# Substitutions in a minibinder against a Corynebacterium transporter ATPase

The target was the ATPase component of an ABC-type antimicrobial peptide transport system from Corynebacterium.

Target sequence: MTGGIKLVGAGKFVGEKKRRRNLWQGVDLTVEPGEVVALTGPSGCGKSTLLNCVGLLERLDAGRLTLLGEDVTDLPEGKRLKLRRKQIGYLFQDFALIDNESVFNNVALALPKGTKGRHGRVREVLDAVGVGELITDTVVQLSGGERQRVAIARLLARQPGIVLADEPTASLDRNNSAVVFEHLHALARGGSAVLVVSHDPWAMNQCDRIEELMNK

Starting binder sequence: MDEEELRDLLLEAAEEFFDDHPREYVFELIRDGPRYTIRAYDAEDGELVRERSFRFTARSFEQMRRRYPDLSDEELLRYLVEHILFHLLMFDDD

Folding the sequences together gives this model.
Amino acid sequence: MTGGIKLVGAGKFVGEKKRRRNLWQGVDLTVEPGEVVALTGPSGCGKSTLLNCVGLLERLDAGRLTLLGEDVTDLPEGKRLKLRRKQIGYLFQDFALIDNESVFNNVALALPKGTKGRHGRVREVLDAVGVGELITDTVVQLSGGERQRVAIARLLARQPGIVLADEPTASLDRNNSAVVFEHLHALARGGSAVLVVSHDPWAMNQCDRIEELMNK
Amino acid sequence: MDEEELRDLLLEAAEEFFDDHPREYVFELIRDGPRYTIRAYDAEDGELVRERSFRFTARSFEQMRRRYPDLSDEELLRYLVEHILFHLLMFDDD
Repeated sequence: MTGGIKLVGAGKFVGEKKRRRNLWQGVDLTVEPGEVVALTGPSGCGKSTLLNCVGLLERLDAGRLTLLGEDVTDLPEGKRLKLRRKQIGYLFQDFALIDNESVFNNVALALPKGTKGRHGRVREVLDAVGVGELITDTVVQLSGGERQRVAIARLLARQPGIVLADEPTASLDRNNSAVVFEHLHALARGGSAVLVVSHDPWAMNQCDRIEELMNK
Repeated sequence: MDEEELRDLLLEAAEEFFDDHPREYVFELIRDGPRYTIRAYDAEDGELVRERSFRFTARSFEQMRRRYPDLSDEELLRYLVEHILFHLLMFDDD
């Protein structure tokens, strides 16, 4: 059985050697395949940093991280890169699209290496989020809702085992926010473990359960 | 703002980002006309690990200014560099 996300005794420090203090410590968190879990906590308590550690963009200072049944705490960077590209999908508040590139180019990046019929595959995921006709448009021209749907299409194109969403609905109206959560739940039903950072009570209520991160 | 000035600001923003992020990489920014390429080399053995290209021109930058009117030129360049480096770390090479 392949696990999702598991943190055991996780810790992260901030500051210089002499003035080191814990951003958080002793953090235990499990997100199973098929779950959408909200992570909440006070502003500035390090929720995005925790997400980045799980996403292999930063390293833990203490404890262990297991992704998809593998202890990845001390993986070398080359292997971390391969795992990010293959199994980790990120959805940011600002969607992290390249504004001056086409919708096609932004989504095609996420396709598995060796994917045949790339244009057709990109069109398929864009159609699934209702923006297939935008495939040749430049991202800078899009509305916030359209950009959100392109970012979701990129996530769907990746088909990741781990989905990390950082305030994914913060700039969206309720109808577009509901669409984001529909797709997050669809990814979870497909076997993904989904972790969502949010302060919005409505967004947290769309998740299967809520975990709290406390700054110590 | 001319193309050379934009290039200099792009390089400055990239250097700042490099200082804040990967200890395992050495980064290089290469310009070939309107195309910029960021390369990541393994810090230990010097092997090229990743590269990602993007187009950047004065016209491109003006479109970004119109989209984000409350951001300074420096903030816009940092925004661009952060997103390109994110793509470098999260996606396959172009």

All structures and binding changes described here were predicted computationally, and none was confirmed by measurement.

## 1. R67A

Binder R67, in helix 2, packed against target V140 and R147, despite sharing the latter's charge, and hydrogen-bonded to the backbone of target L142. Compared with the starting design, the first baseline, R67A was predicted to reduce affinity. The mutant could not be placed reliably on the target. Alanine removed the charge repulsion, but the lost packing and hydrogen bond probably mattered more.

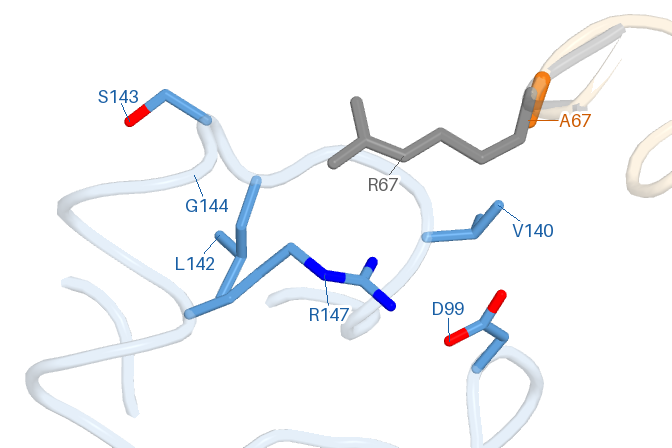
Binder R67A near target V140, L142 and R147, with the old side chain gray, the new one orange and target residues blue. Only one of the repeated predictions is pictured each time, with dashes for its possible hydrogen bonds; the text follows the consensus of the predictions, so the two can differ.

## 2. M90E

Binder M90, in helix 3, lay against target R84, I88 and Y90, and its backbone hydrogen-bonded to target R158. With M90E applied, predicted binding went down. No dependable pose emerged. Despite the nearby arginines, a carboxylate probably suited the nonpolar surfaces of I88 and Y90 poorly.

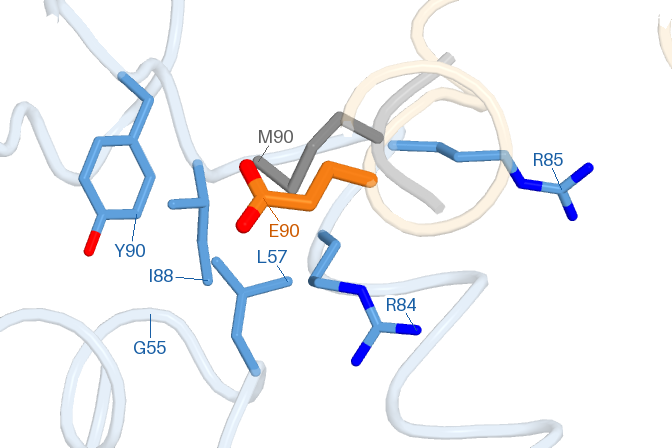
Binder M90E near target R84, I88 and Y90.

## 3. Q63V

Binder Q63, in helix 2, packed against target V140. The Q63V mutant was predicted to bind about as well as the baseline, which stayed in place. Valine still touched V140, although binder Y68 stopped packing against target D99. The glutamine amide appeared dispensable.

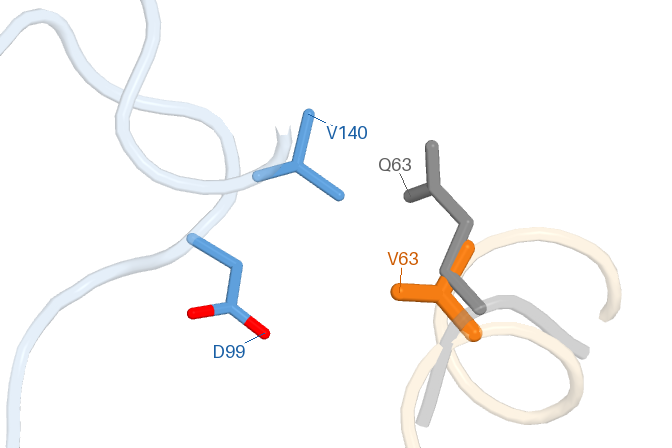
Binder Q63V near target D99 and V140.

## 4. R67W and F91L

Binder R67 contacted target V140, L142 and R147, while binder F91, in the loop after helix 3, rested against target L109, A110, R154 and R158. Together, R67W and F91L were predicted to reduce affinity. The binding geometry became uncertain. Tryptophan lacks arginine's flexible reach and leucine offers less surface than phenylalanine, but their effects could not be separated.

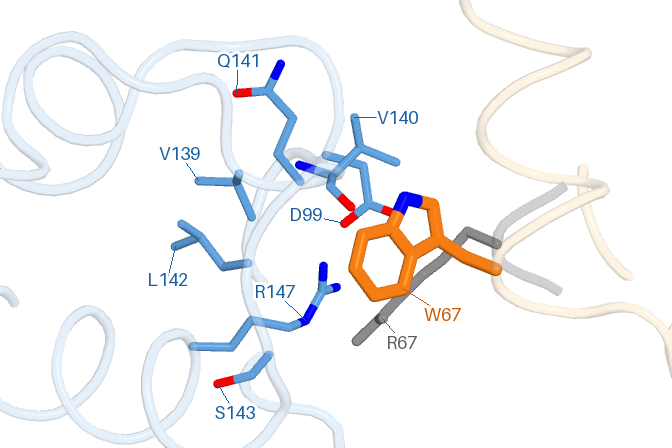
Binder R67W near target V140, L142 and R147.

## 5. H87Q

Binder H87, in helix 3, packed against target L97, I98 and L109 and hydrogen-bonded to target R154 and the backbone of target A96. When H87Q was applied, modelled binding fell. The mutant had no convincing pose. Glutamine can also form hydrogen bonds, so the shape and rigidity of the histidine ring may have been important.

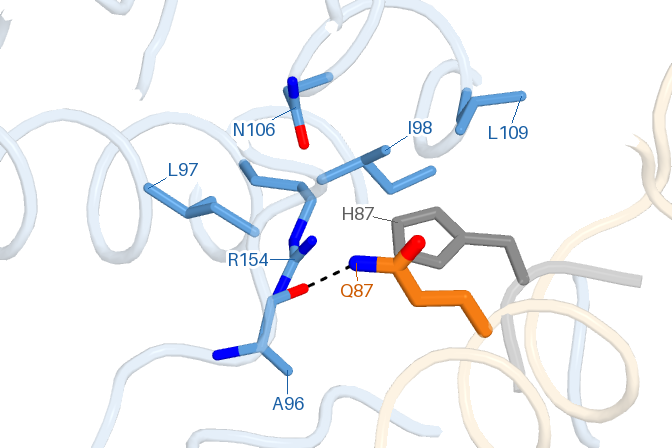
Binder H87Q near target A96, I98, L109 and R154.

## 6. Y25L

Binder Y25, in strand 1, both packed against and hydrogen-bonded to target E77. The Y25L mutant was expected to bind worse. Its placement on the target was unreliable. Leucine has no hydroxyl to offer a carboxylate and no flat ring, and either loss could have contributed.

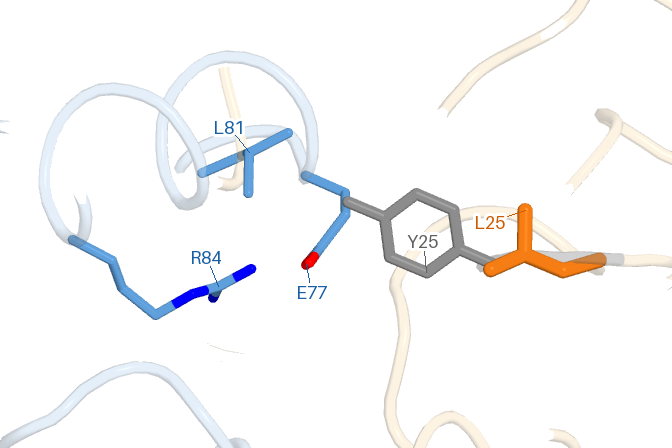
Binder Y25L near target E77, L81 and R84.

## 7. M90K

Binder M90 packed against target R84, I88 and Y90. Relative to the baseline, M90K was predicted to reduce affinity. The model found no trustworthy pose. Lysine resembles methionine in length but would bring a positive charge near target R84 and R158. Taken with M90E, this suggested that the site preferred an uncharged side chain.

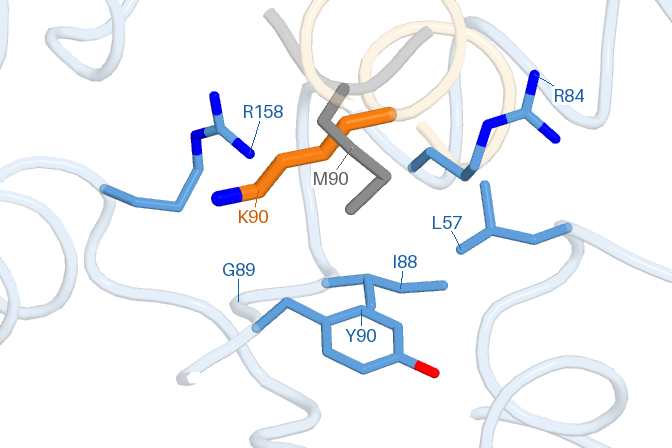
Binder M90K near target R84, I88, Y90 and R158.

## 8. L88K

Binder L88, in helix 3, made no consistent contact with the target. With L88K in place, computed binding dropped. No pose was well supported, and lost contacts could not explain the result. The leucine may have helped to hold the binder's own fold together.

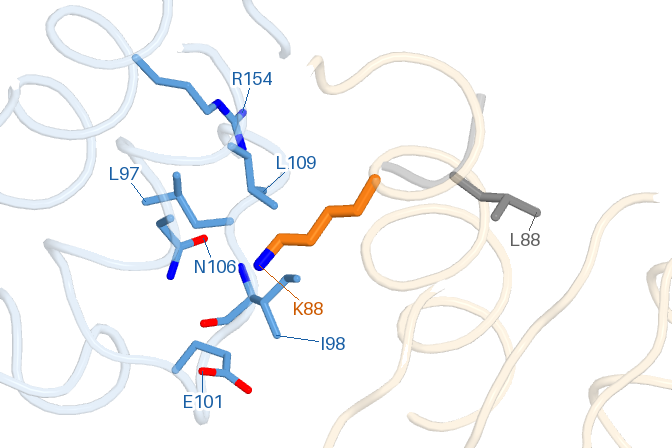
Binder L88K near target I98, N106 and L109.

## 9. H83A

Binder H83, in helix 3, hydrogen-bonded to target D94 and packed against target A96. The H83A mutant was predicted to bind better and became the baseline.

Alanine kept the A96 contact without the hydrogen bond. Elsewhere, binder P22 reached target E58, binder F56 reached target N100, and binder R52 formed a salt bridge with target E101. Binder E24 no longer lay close to the like-charged target E77, while packing was lost between binder R50 and target R85 and between binder H87 and target L97. The smaller side chain may have let the whole binder settle more favorably.

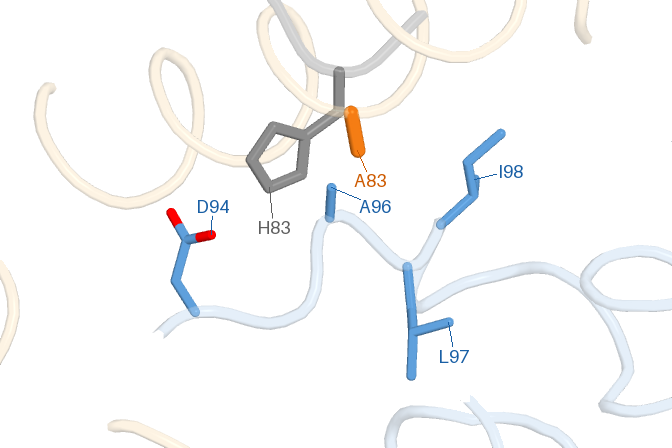
Binder H83A near target D94, A96, L97 and I98.

## 10. R67I

In the new baseline, binder R67 touched target V140 and hydrogen-bonded to the backbone of target L142. R67I was predicted to reduce affinity greatly. The mutant lacked a reliable pose. Isoleucine could in principle pack against a valine, but it cannot donate a side-chain hydrogen bond, so nonpolar contact alone seemed insufficient.

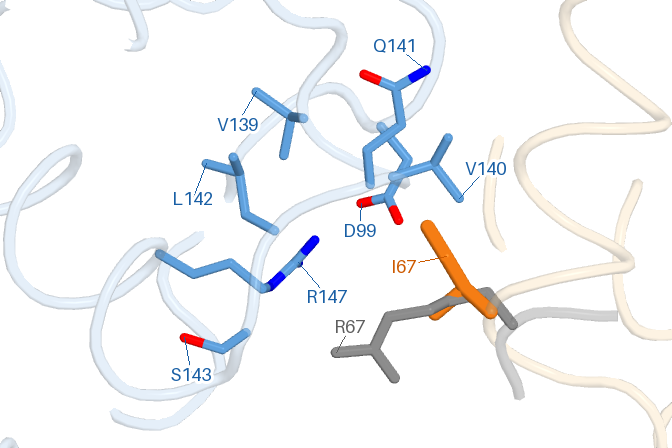
Binder R67I near target V140, L142 and R147.

## 11. F56S

Binder F56, in the loop after strand 3, packed against target N100. Once F56S was applied, predicted binding fell sharply. The complex could not be modelled with confidence. Serine probably could not replace the ring's packing, whether against N100 or within the binder.

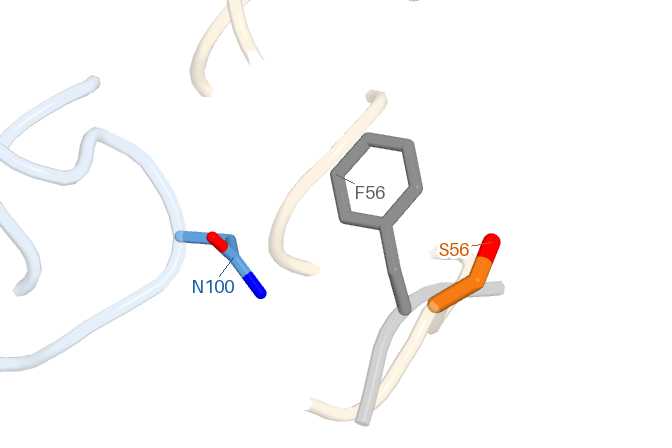
Binder F56S near target N100.

## 12. L80Y

Binder L80, in helix 3, only grazed target I98 and N100. The L80Y mutant was predicted to bind far better and was carried forward, with H83A, as the baseline.

Tyrosine packed against both residues and hydrogen-bonded to N100, and binder S60 regained its contact with N100. The longer side chain probably bridged a gap, with a ring to suit the isoleucine and a hydroxyl to suit the asparagine.

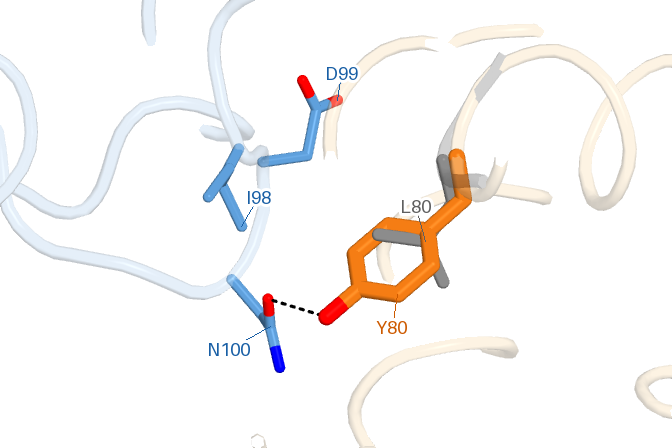
Binder L80Y near target I98, D99 and N100.

## 13. R67A with H83A and L80Y present

Binder R67 still contacted target V140 and the L142 backbone, close to the like-charged target R147. Against this baseline, R67A was predicted to reduce affinity greatly. Alanine scarcely reached V140 and made no hydrogen bond. The gains in helix 3 had apparently not made the arginine expendable.

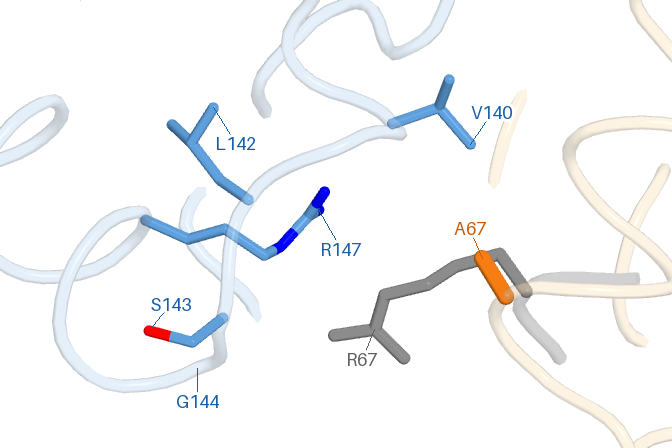
Binder R67A near target V140, L142 and R147.

## 14. R67Y

Binder R67 combined packing against target V140 with a hydrogen bond to the target L142 backbone. With R67Y applied, modelled binding went down steeply. Tyrosine packed against target V140 and Q141 but missed the hydrogen bond, and binder R50 lost touch with target L81. Like the other replacements, it pointed to arginine's reach and hydrogen-bonding geometry as the likely requirement.

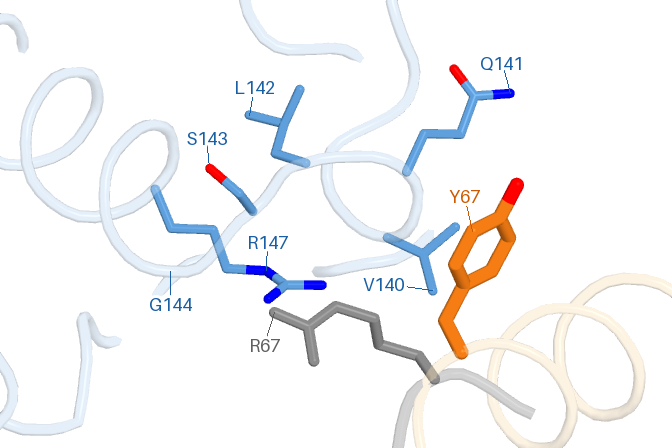
Binder R67Y near target V140, Q141 and L142.

## 15. M90F and D92E

Binder M90 packed against target R84, I88 and Y90, and binder D92, in the terminal loop, formed a salt bridge with target R85. The mutant carrying M90F and D92E was expected to bind worse.

Both new residues kept their predecessors' contacts and phenylalanine also reached target L57, although binder R50 no longer packed against target L81. These contacts did not clearly explain the decline, and neither substitution could be singled out.

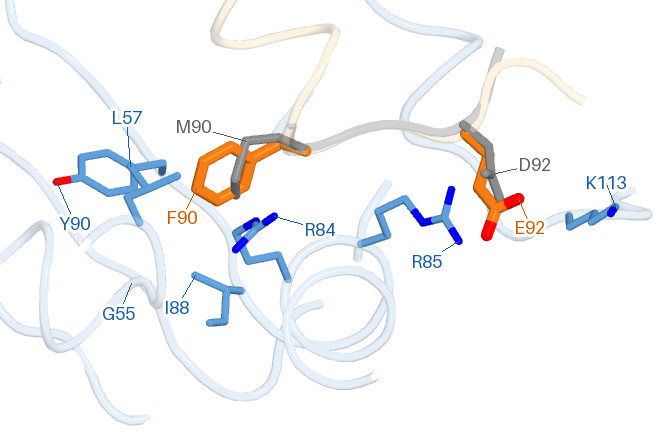
Binder M90F and D92E near target L57, R84, R85, I88 and Y90.

## 16. R55A

Binder R55, in strand 3, hydrogen-bonded to target N100 through its own backbone. R55A was predicted to preserve affinity, and the baseline was left unchanged. Alanine made the same bond, which probably explained why the side chain mattered so little.

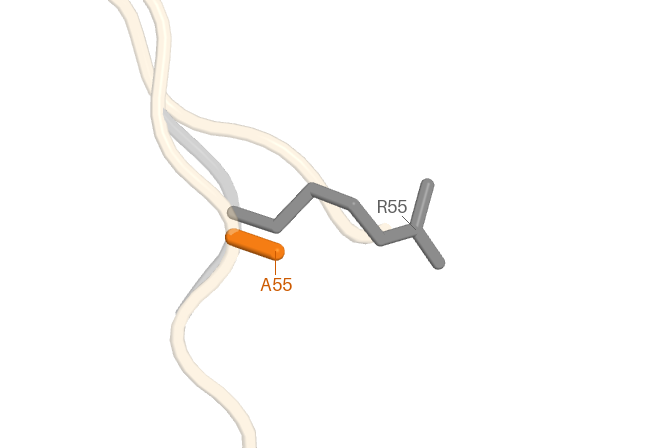
Binder R55A, with no target residue close enough to be drawn.

## 17. Q63Y

Binder Q63 rested against target V140. When Q63Y was applied, computed binding decreased. Tyrosine hardly touched V140, and binder E24 stopped packing against target R59. Since valine had been tolerated here, the large ring was probably a poor fit.

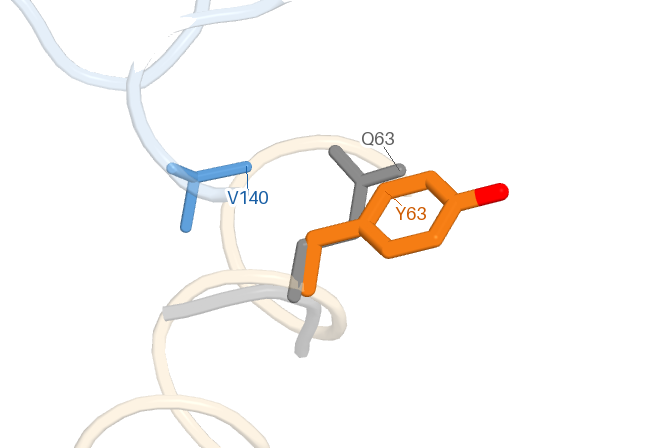
Binder Q63Y near target V140.

## 18. E24N and E82H

Binder E24, in the loop before strand 1, formed a salt bridge with target K12, hydrogen-bonded to the backbone of target R59, and packed against R59 and the like-charged target E58. Binder E82, in helix 3, had no lasting target contact. The mutant combining E24N and E82H was predicted to bind better and became the baseline.

Asparagine kept the packing but lost the salt bridge, the hydrogen bond and the repulsion. Histidine packed against target F92 and hydrogen-bonded to target D94, the partner given up in H83A. Binder A83 gained contact with target L97 and binder F86 with target R154. Binder R67 no longer lay close to target R147, and binder Y68 lost its packing against target D99. Charge relief and the histidine's contacts were both plausible causes, but neither was tested alone.

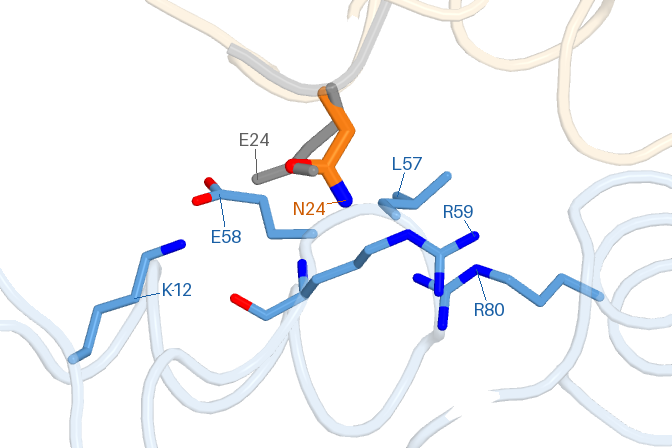
Binder E24N near target K12, E58 and R59.

## The best design and what the target wanted

The best design carried E24N, L80Y, E82H and H83A. It had a confidently modelled interface and was predicted to bind far better than the starting design.

Final binder sequence: MDEEELRDLLLEAAEEFFDDHPRNYVFELIRDGPRYTIRAYDAEDGELVRERSFRFTARSFEQMRRRYPDLSDEELLRYYVHAILFHLLMFDDD

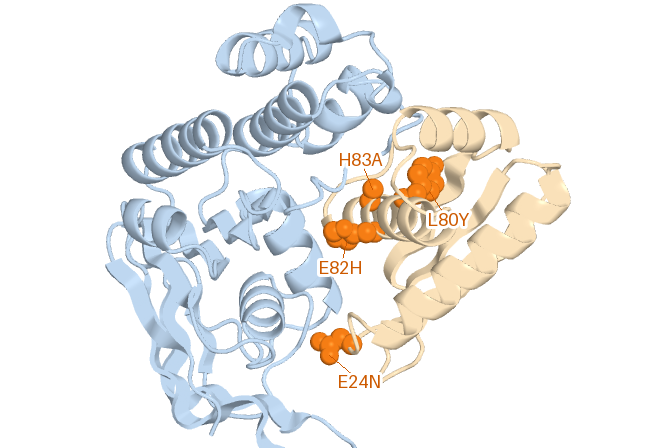
The whole final complex, with the target pale blue, the binder pale orange and side chains that differ from the start as orange spheres.

Binder helix 3 carried much of the interface. The predictions favored tyrosine at binder position 80 against target I98 and N100, a small residue at 83 against target A96, histidine at 87 between target A96 and R154, and uncharged methionine at 90 against target I88 and Y90. Binder F86 and F91 supplied further aromatic packing, though neither was tested alone.

Beyond that helix, the predictions favored arginine at binder position 67 for the target L142 backbone and tyrosine at 25 for target E77. As a pair, they also favored neutral asparagine at binder position 24 beside target E58 and histidine at 82 beside target F92 and D94. Binder position 55 tolerated alanine, and 63 tolerated valine.

The predictions argued against replacing binder R67, placing either charge at 90 or putting a bulky ring at 63. They also favored keeping binder F56 and L88, even though neither made a steady target contact in the final model.